The starting design is an 88-residue minibinder with three helices, and its target is a SUI1 domain-containing protein from the fungal group leotiomyceta. All structures and binding effects described here are computed, and none is measured.

Target sequence: MSIENLKTYDPFAEADEDTGETKQTQNYIHIRIQQRNGRKTLTTVQGLPKKFDQKKILKVIKKKFACNGTIVTDSEMGEVIQLQGDQRKDVQEFLENKKEGLGLDGKTIKIHGF

Starting design: GSKKKLIKEEKKRFFKKFKKEYEKFVDEIENNGIDELSEDVGLFYFYLQLLDDDDDDDDDYSDEEKLRILQRLYRRLQRRIRRFRRQQ

Computed backbone of the complex, before any changes:
């Protein structure tokens, strides 16, 4: 039962199953800017695909952008990545970049704040 | 000792190898216009960045699991690129 039928678990196999269910508008990635204490700028990122573990994405982003960041849990929005400073451009490029990024479709990314 | 040093050097050798293969994948996608593979290459890049991190406490994946995932991604990407080359 287990050995001859055991396939190595592949996170891509689940994501590759062609789920047309991703037509929902909640699948948009939202990048927002907020001012904290009236002066400090924060960038928030919400709605990242679940195949990219948000804790690990934050780790990669902090290293790549050389910025501080954390994950906060919001009662309405769930887990949200918070980055120090205005990182909207850098986050967008990282998500869309086909060379040194996640290669995501830019149509799924919404930038807010201006 | 010397065993710990060999394990770190072995990881570094695999990282260099996969980074070189990653650069080839990026070039092939860009030069041949294979945009539908961009997300697969992005996942390969993502795990490369995770492997480059020396902090083992910070994630659920061991270096061995990251390398295994990278090897599977490598085989998958090579297969899909070869298929696209035939269709051109």
């Amino acid at each position: 039962m287990s050995i001859e039928n055991l396939k190595t678990y592949d996170p891509f196999a689940e994501a590759d199953e062609d789920t047309g269910e991703t037509k929902q508008t909640q699948n948009y990635i939202h990048i927002r800017i907020q001012q904290r204490n009236g002066r400090k700028t924060l960038t928030t990122v919400q709605g990242l695909p679940k195949k990219f573990d948000q804790k690990k994405i934050l780790k990669v982003i902090k290293k790549k952008f050389a910025c501080n960041g954390t994950i906060v849990t919001d009662s309405e929005m769930g887990e949200v990545i918070q980055l120090q400073g205005d990182q909207r451009k850098d986050v967008q490029e990282f998500l869309e970049n086909k060379k040194e990024g996640l290669g995501l479709d830019g149509k799924t990314i919404k930038i807010h704040g201006f | 000792g010397s065993k710990k040093k060999l394990i770190k050097e072995e990881k570094k050798r695999f990282f260099k190898k996969f980074k070189k293969e990653y650069e080839k994948f990026v070039d092939e996608i860009e030069n041949n216009g294979i945009d539908e593979l961009s997300e697969d290459v992005g996942l390969f890049y993502f795990y490369l960045q995770l492997l480059d991190d020396d902090d083992d406490d910070d994630d659920d994946y061991s270096d061995e699991e990251k390398l295994r995932i990278l090897q599977r991604l490598y085989r998958r990407l090579q297969r899909r690129i070869r298929r696209f080359r035939r269709q051109q």

The binder's second helix makes most of the contact, setting Phe46 against a largely hydrophobic target patch and acidic side chains against surrounding lysines. Its first helix meets target Lys99, and its third reaches target Asp10 and Phe12.

## Position 26

Problem: Binder Val26 rests against target Lys99. Does glutamate in its place hurt binding?

Solution: Yes, predicted binding weakens, and no reliable pose emerges. An acid beside lysine looks attractive, but this spot may need a compact nonpolar group against the lysine's hydrocarbon stem.

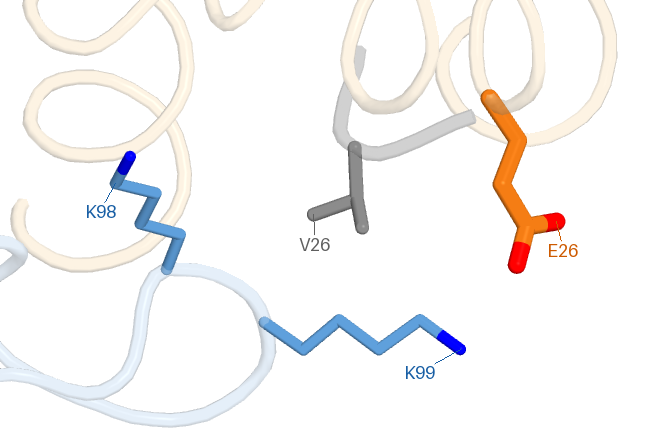
Glutamate replaces Val26 near target Lys98 and Lys99, with the old side chain gray, the new one orange and target residues blue. Throughout, dashed lines are the polar contacts of just the one model drawn; a bond that most other predictions lack is treated as absent in the text.

## Positions 46, 50 and 72

Problem: Binder Phe46 touches target Phe52, Lys56, Ile57, Val60 and Leu102; Leu50 touches Lys56; and Arg72 pairs with Asp10. Is a variant with tyrosines in place of Phe46 and Leu50, and histidine in place of Arg72, worth pursuing?

Solution: No, it is predicted to bind worse. The binder cannot be placed with confidence. The tyrosines may crowd the patch, but no substitution can be blamed individually.

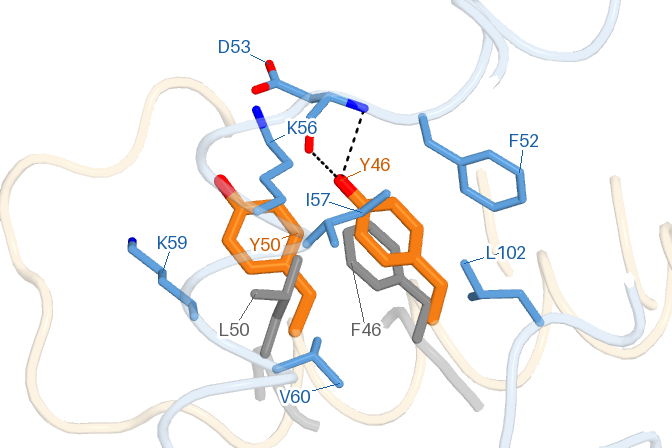
Tyrosines replace Phe46 and Leu50 near target Phe52, Lys56 and Val60.

## Position 46

Problem: Before we order isoleucine in place of binder Phe46, on that same patch, does it hurt binding?

Solution: No, predicted binding improves greatly, and this becomes the best design so far. Ile46 keeps target Ile57, Val60 and Leu102 as the pose shifts. Binder Asp40 gains a salt bridge to target Lys51, and Leu50 reaches target Lys59. The smaller side chain probably lets the helix settle better.

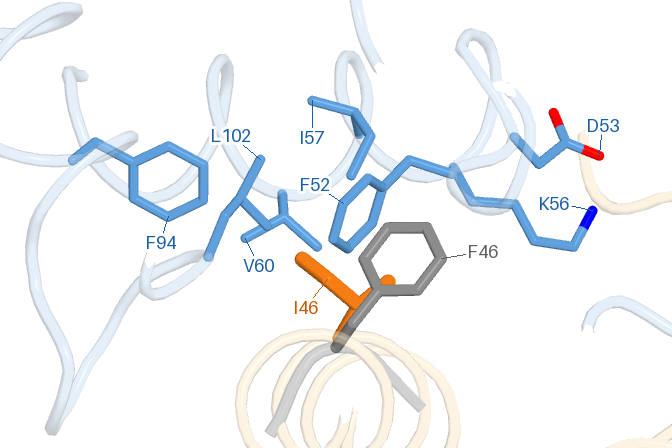
Isoleucine replaces Phe46 near target Ile57, Val60 and Leu102.

## Positions 38, 47 and 50

Problem: Binder Ser38 touches target Gly103, Tyr47 touches Lys56, and Leu50 touches Lys56, Lys59 and Val60. What is the effect of glycine, proline and isoleucine in their respective places?

Solution: Strongly negative, by prediction. No dependable pose remains. Glycine and proline both destabilize helices, so the main binding helix may be disrupted.

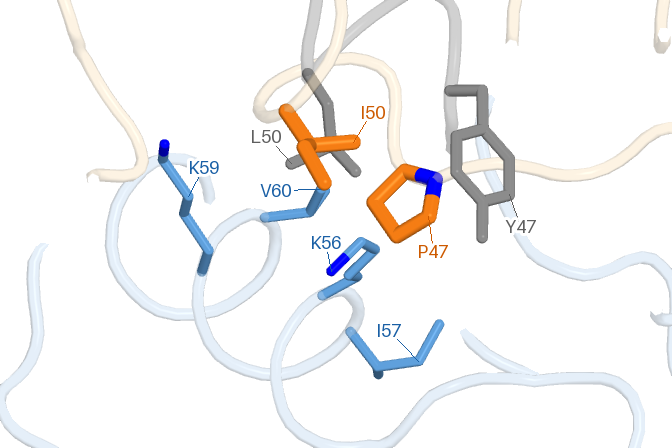
Isoleucine replaces Leu50 and proline replaces Tyr47 near target Lys56, Lys59 and Val60.

## Position 72

Problem: Binder Arg72 forms a salt bridge with target Asp10. Does tryptophan in its place hurt binding?

Solution: No, predicted binding is essentially unchanged. The pose moves and Trp72 finds no stable partner, suggesting that the bridge is dispensable.

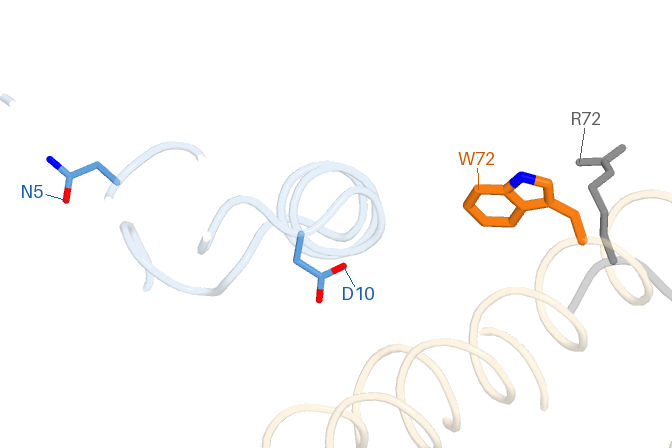
Tryptophan replaces Arg72 near target Asn5 and Asp10.

## Position 61

Problem: Binder Tyr61, in a loop, lies against target Lys56. Is lysine in its place worth pursuing?

Solution: Not for binding, which is predicted to stay level. Lys61 still touches target Lys56, despite their like charges. In a shifted pose, binder Gln71 meets target Leu6 while binder Asp53 loses its bridge to target Lys59; these changes may cancel.

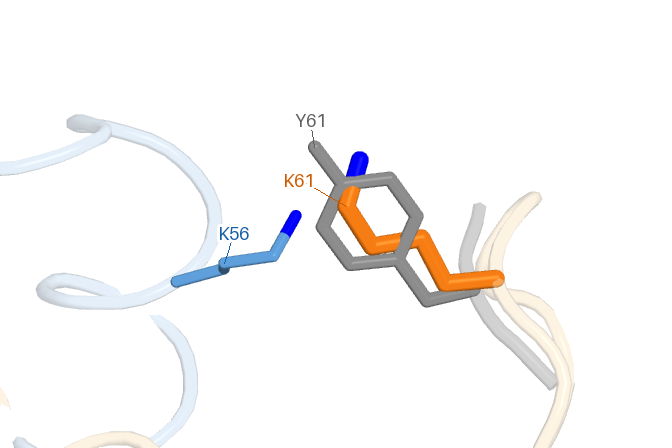
Lysine replaces Tyr61 beside target Lys56.

## Position 49

Problem: Binder Gln49 touches target Val60. Before we order arginine in its place, does it hurt binding?

Solution: No, the prediction is essentially neutral. Arg49 keeps the contact, presumably through its stem, although binder Asp59 loses a bridge to target Lys59.

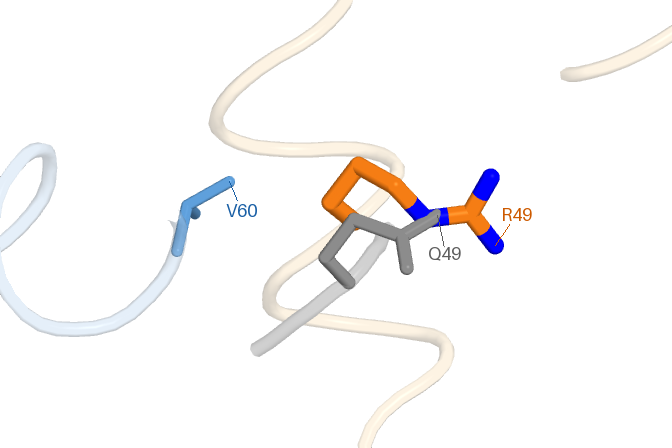
Arginine replaces Gln49 beside target Val60.

## Positions 30, 43 and 65

Problem: Binder Glu30 pairs with target Lys99, Leu43 touches target Phe12 and Phe52, and Glu65 has no stable partner. What is the effect of phenylalanines in place of Glu30 and Leu43, with aspartate in place of Glu65?

Solution: Strongly negative in the model. Phe30 touches target Lys99 without a salt bridge, and Phe43 only grazes target Phe52. The shifted binder gains hydrogen bonds but loses two bridges to target Lys59. Phe43 may be too bulky, though it is not tested alone.

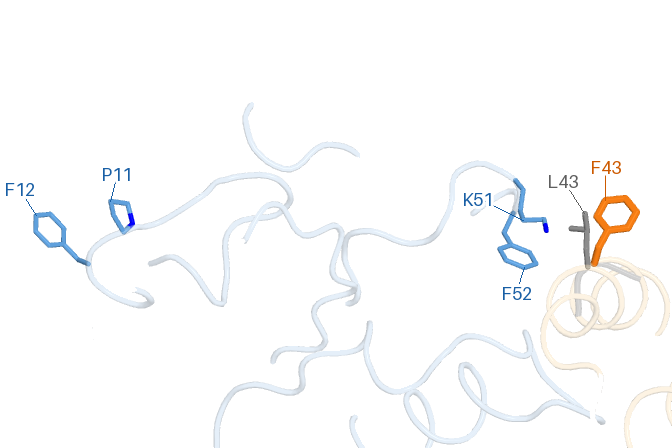
Phenylalanine replaces Leu43 near target Phe12 and Phe52.

## Position 61 again

Problem: Does phenylalanine in place of binder Tyr61, which leans on target Lys56, hurt binding?

Solution: No, it is predicted to help, and we carry it forward. Phe61 keeps the contact, binder Tyr45 gains a hydrogen bond to target Lys64, and binder Asp59 loses its bridge to target Lys59. A wholly nonpolar ring may suit the lysine's stem, though the contacts leave the cause unclear.

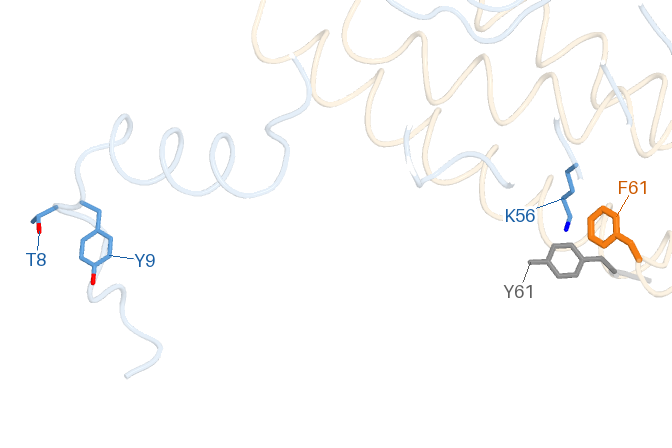
Phenylalanine replaces Tyr61 near target Tyr9 and Lys56.

## Position 26 again

Problem: Is methionine in place of binder Val26, against target Lys99, worth pursuing?

Solution: No, predicted binding is worse. Met26 still touches that lysine, but the pose moves, perhaps to accommodate the longer side chain.

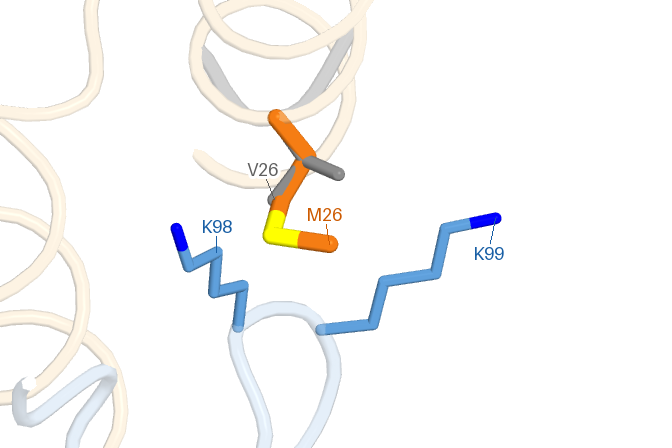
Methionine replaces Val26 near target Lys98 and Lys99.

## Positions 26, 30 and 38

Problem: Binder Val26 and Glu30 meet target Lys99, while Ser38 touches target Lys98 and Gly103. Before we order glutamate, tryptophan and glutamine in their respective places, do they hurt binding?

Solution: Yes, predicted binding suffers badly, with no trustworthy pose. Glu26 is already unfavorable alone, and the other enlarged side chains may add crowding.

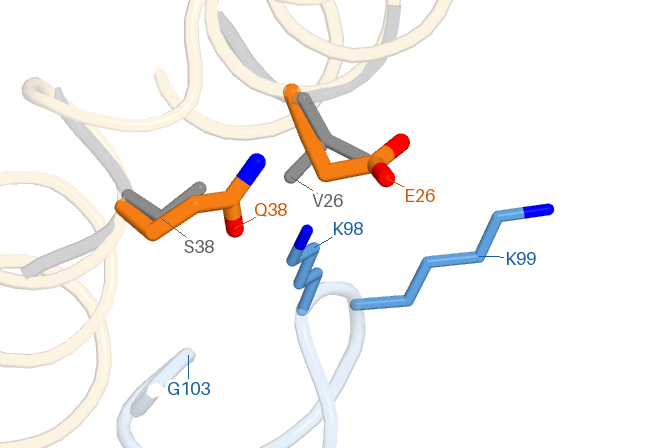
Glutamine replaces Ser38 and glutamate replaces Val26 near target Lys98, Lys99 and Gly103.

## Position 49 again

Problem: What is the effect of methionine in place of binder Gln49, which touches target Val60?

Solution: Neutral, by prediction. The pose shifts but the contact survives. Glutamine, arginine and methionine apparently all supply enough hydrocarbon here.

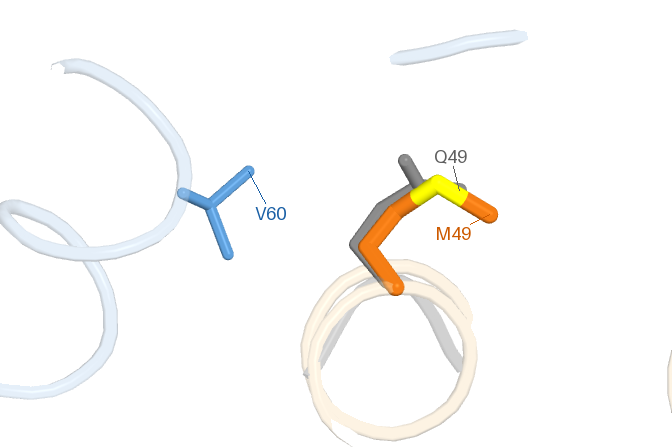
Methionine replaces Gln49 beside target Val60.

## Positions 38, 45 and 47

Problem: Binder Ser38 touches target Lys98 and Gly103, and Tyr47 touches target Lys56. Binder Tyr45 lies on target Glu100 and Gly101 and hydrogen-bonds to Lys64. Do glycines in place of Ser38 and Tyr47, with phenylalanine in place of Tyr45, hurt binding?

Solution: Yes, severely, according to the prediction. In a shifted pose, Gly38 makes only faint contact and Gly47 none that lasts. Phe45 adds target Phe94 but cannot form the hydrogen bond. Lost packing and a floppier helix could both contribute.

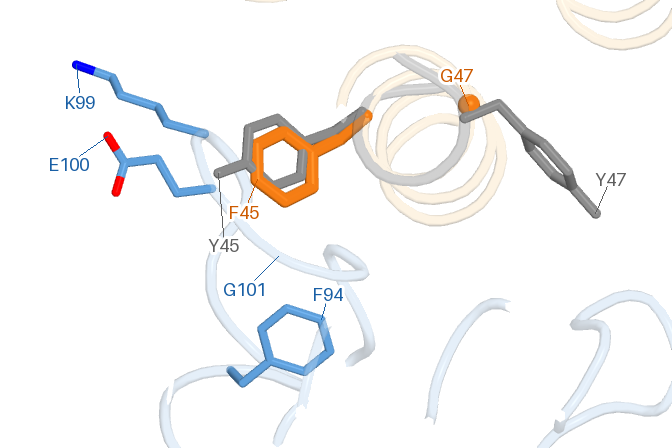
Phenylalanine replaces Tyr45 and glycine replaces Tyr47, with target Phe94, Glu100 and Gly101 shown.

## Positions 22, 33 and 53

Problem: Binder Tyr22 touches target Lys99 and hydrogen-bonds to its backbone, Gly33 has no stable partner, and Asp53 pairs with target Lys63. Is a variant with histidine, glutamate and phenylalanine in their respective places worth pursuing?

Solution: Yes, it is predicted to bind better, and all three substitutions stay. The pose shifts, His22 preserves tyrosine's contacts, and Glu33 remains free. Phe53 trades the salt bridge for packing against target Lys59, Val60 and Lys63. That may help, but the credit belongs to the set.

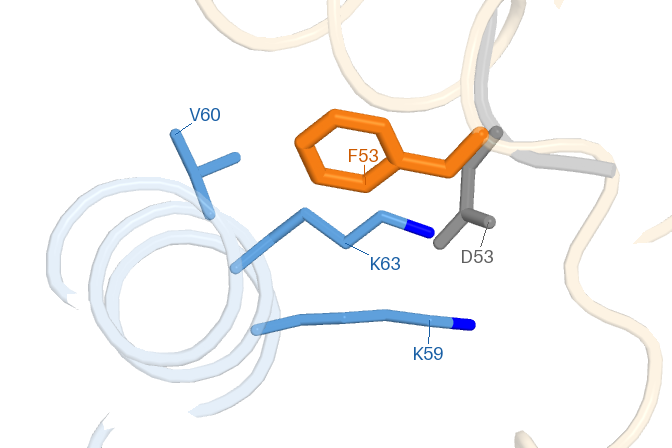
Phenylalanine replaces Asp53 near target Lys59, Val60 and Lys63.

## Positions 40, 53 and 80

Problem: Binder Asp40 pairs with target Lys51, Phe53 covers target Lys59, Val60 and Lys63, and Arg80 pairs with target Asp18. Before we order serine, tyrosine and isoleucine in their respective places, do they hurt binding?

Solution: Yes, predicted binding falls sharply, and the pose becomes uncertain. Removing two charged partners together is a plausible cause.

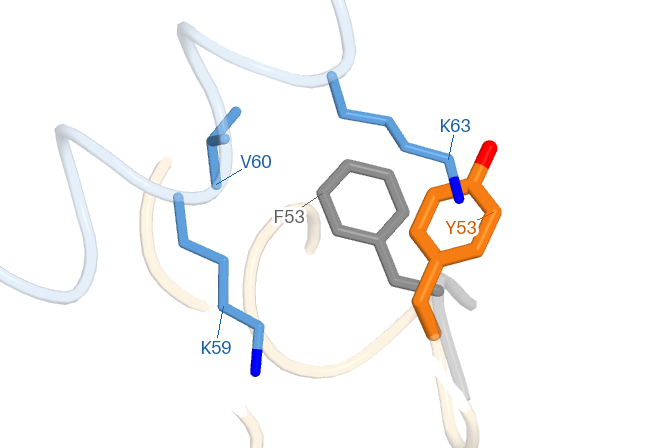
Tyrosine replaces Phe53 near target Lys59, Val60 and Lys63.

## Position 2

Problem: Binder Ser2 has no lasting target contact. What is the effect of lysine in its place?

Solution: Neutral in the model. Lys2 finds no partner either, probably because it lies too far from the interface.

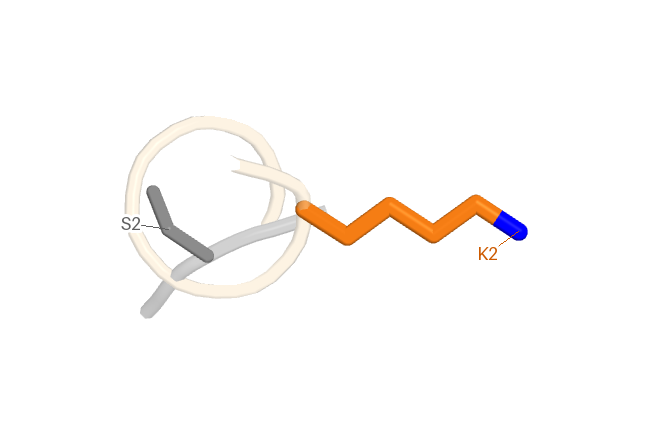
Lysine replaces Ser2, with no target residue near enough to show.

## Position 26 beside His22

Problem: Binder Val26 still touches target Lys99. Does methionine in its place hurt binding in the best design so far?

Solution: Yes, and the predicted loss is large. Met26 merely brushes target Lys98. Binder His22 loses its hydrogen bond, and binder Glu39 and Asp40 lose target Leu104 and Lys51, respectively. Extra length here seems to unsettle the wider interface.

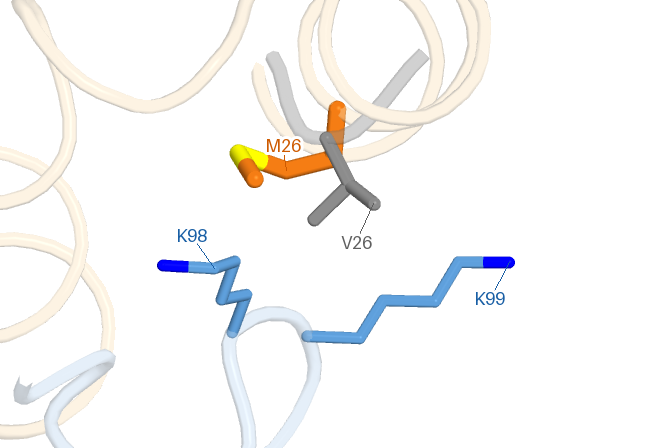
Methionine replaces Val26 beside target Lys98 and Lys99.

## Positions 7, 53 and 64

Problem: Binder Ile7 and Glu64 lack stable partners, while Phe53 covers target Lys59, Val60 and Lys63. Is a variant with serine in place of Ile7, aspartate in place of Phe53 and valine in place of Glu64 worth pursuing?

Solution: Not for binding; the prediction hardly changes. Asp53 only skims target Lys63, and binder Leu73 loses target Phe12. This cautions against crediting Phe53 alone for the earlier gain.

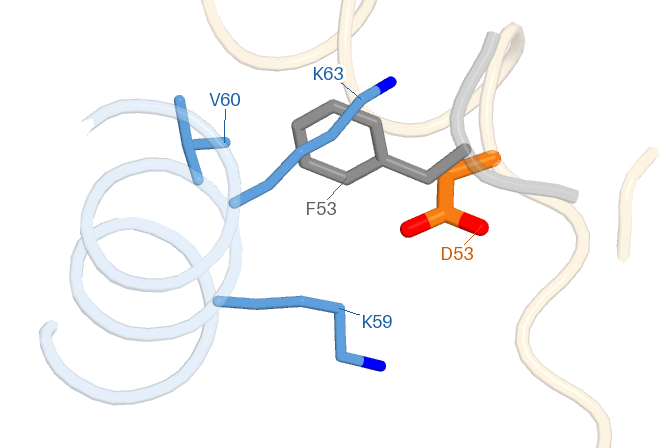
Aspartate replaces Phe53 near target Lys59, Val60 and Lys63.

## Position 40

Problem: Binder Asp40 forms a salt bridge with target Lys51. Before we order glutamate in its place, does it hurt binding?

Solution: Yes, predicted binding suffers greatly. Glu40 loses the bridge and just grazes target Phe12. The first helix gains contacts with target Lys98 and Lys99, but binder His22 loses its hydrogen bond, and binder Phe61 and Arg76 lose packing. The charge is identical, so reach probably matters.

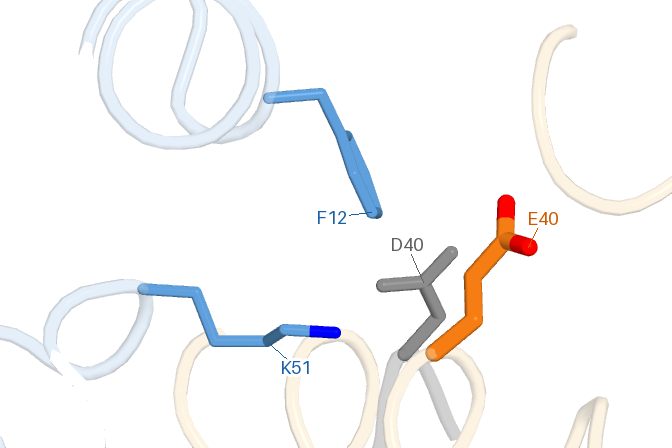
Glutamate replaces Asp40 near target Phe12 and Lys51.

## What the target wants

The best design overall carries His22, Glu33, Ile46, Phe53 and Phe61. It has a confidently modelled interface and is predicted to bind far better than the start.

Final design: GSKKKLIKEEKKRFFKKFKKEHEKFVDEIENNEIDELSEDVGLFYIYLQLLDFDDDDDDDFSDEEKLRILQRLYRRLQRRIRRFRRQQ

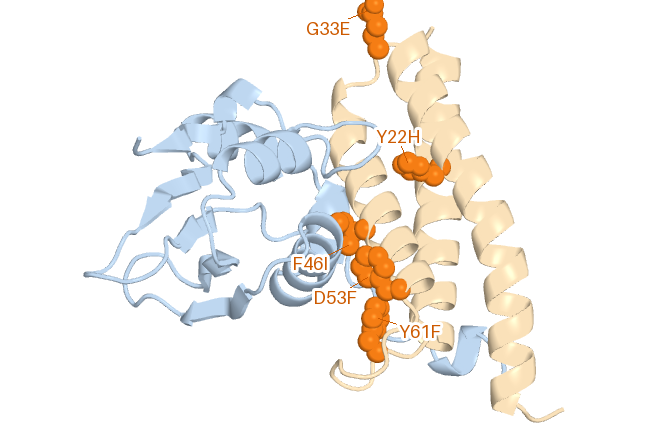
The final complex shows the target in pale blue, the binder in pale orange and the changed side chains as orange spheres.

The predictions favor a nonpolar core on the binder's second helix. Isoleucine suits position 46 against target Ile57, Val60, Phe94 and Leu102, flanked by binder Leu43 and Leu50. Binder Tyr47 and Phe61 lay rings against target Lys56, while Tyr45 hydrogen-bonds to target Lys64. On the first helix, compact Val26 and hydrogen-bonding His22 hold target Lys99.

Around this core, the modelled interface uses complementary charges. Binder Asp35 meets target Lys98, Glu39 and Asp40 meet Lys51, and Asp57 and Asp58 meet Lys59. Binder Arg76 and Arg80 pair with target Asp16 and Asp18. Binder positions 2, 49 and 72 tolerate the substitutions tried, and position 53 appears flexible too.

The predictions argue against longer side chains at binder positions 26 and 40, even with similar chemistry. Less directly, since those substitutions come in groups, they also discourage added bulk in the core and glycine or proline in the second helix.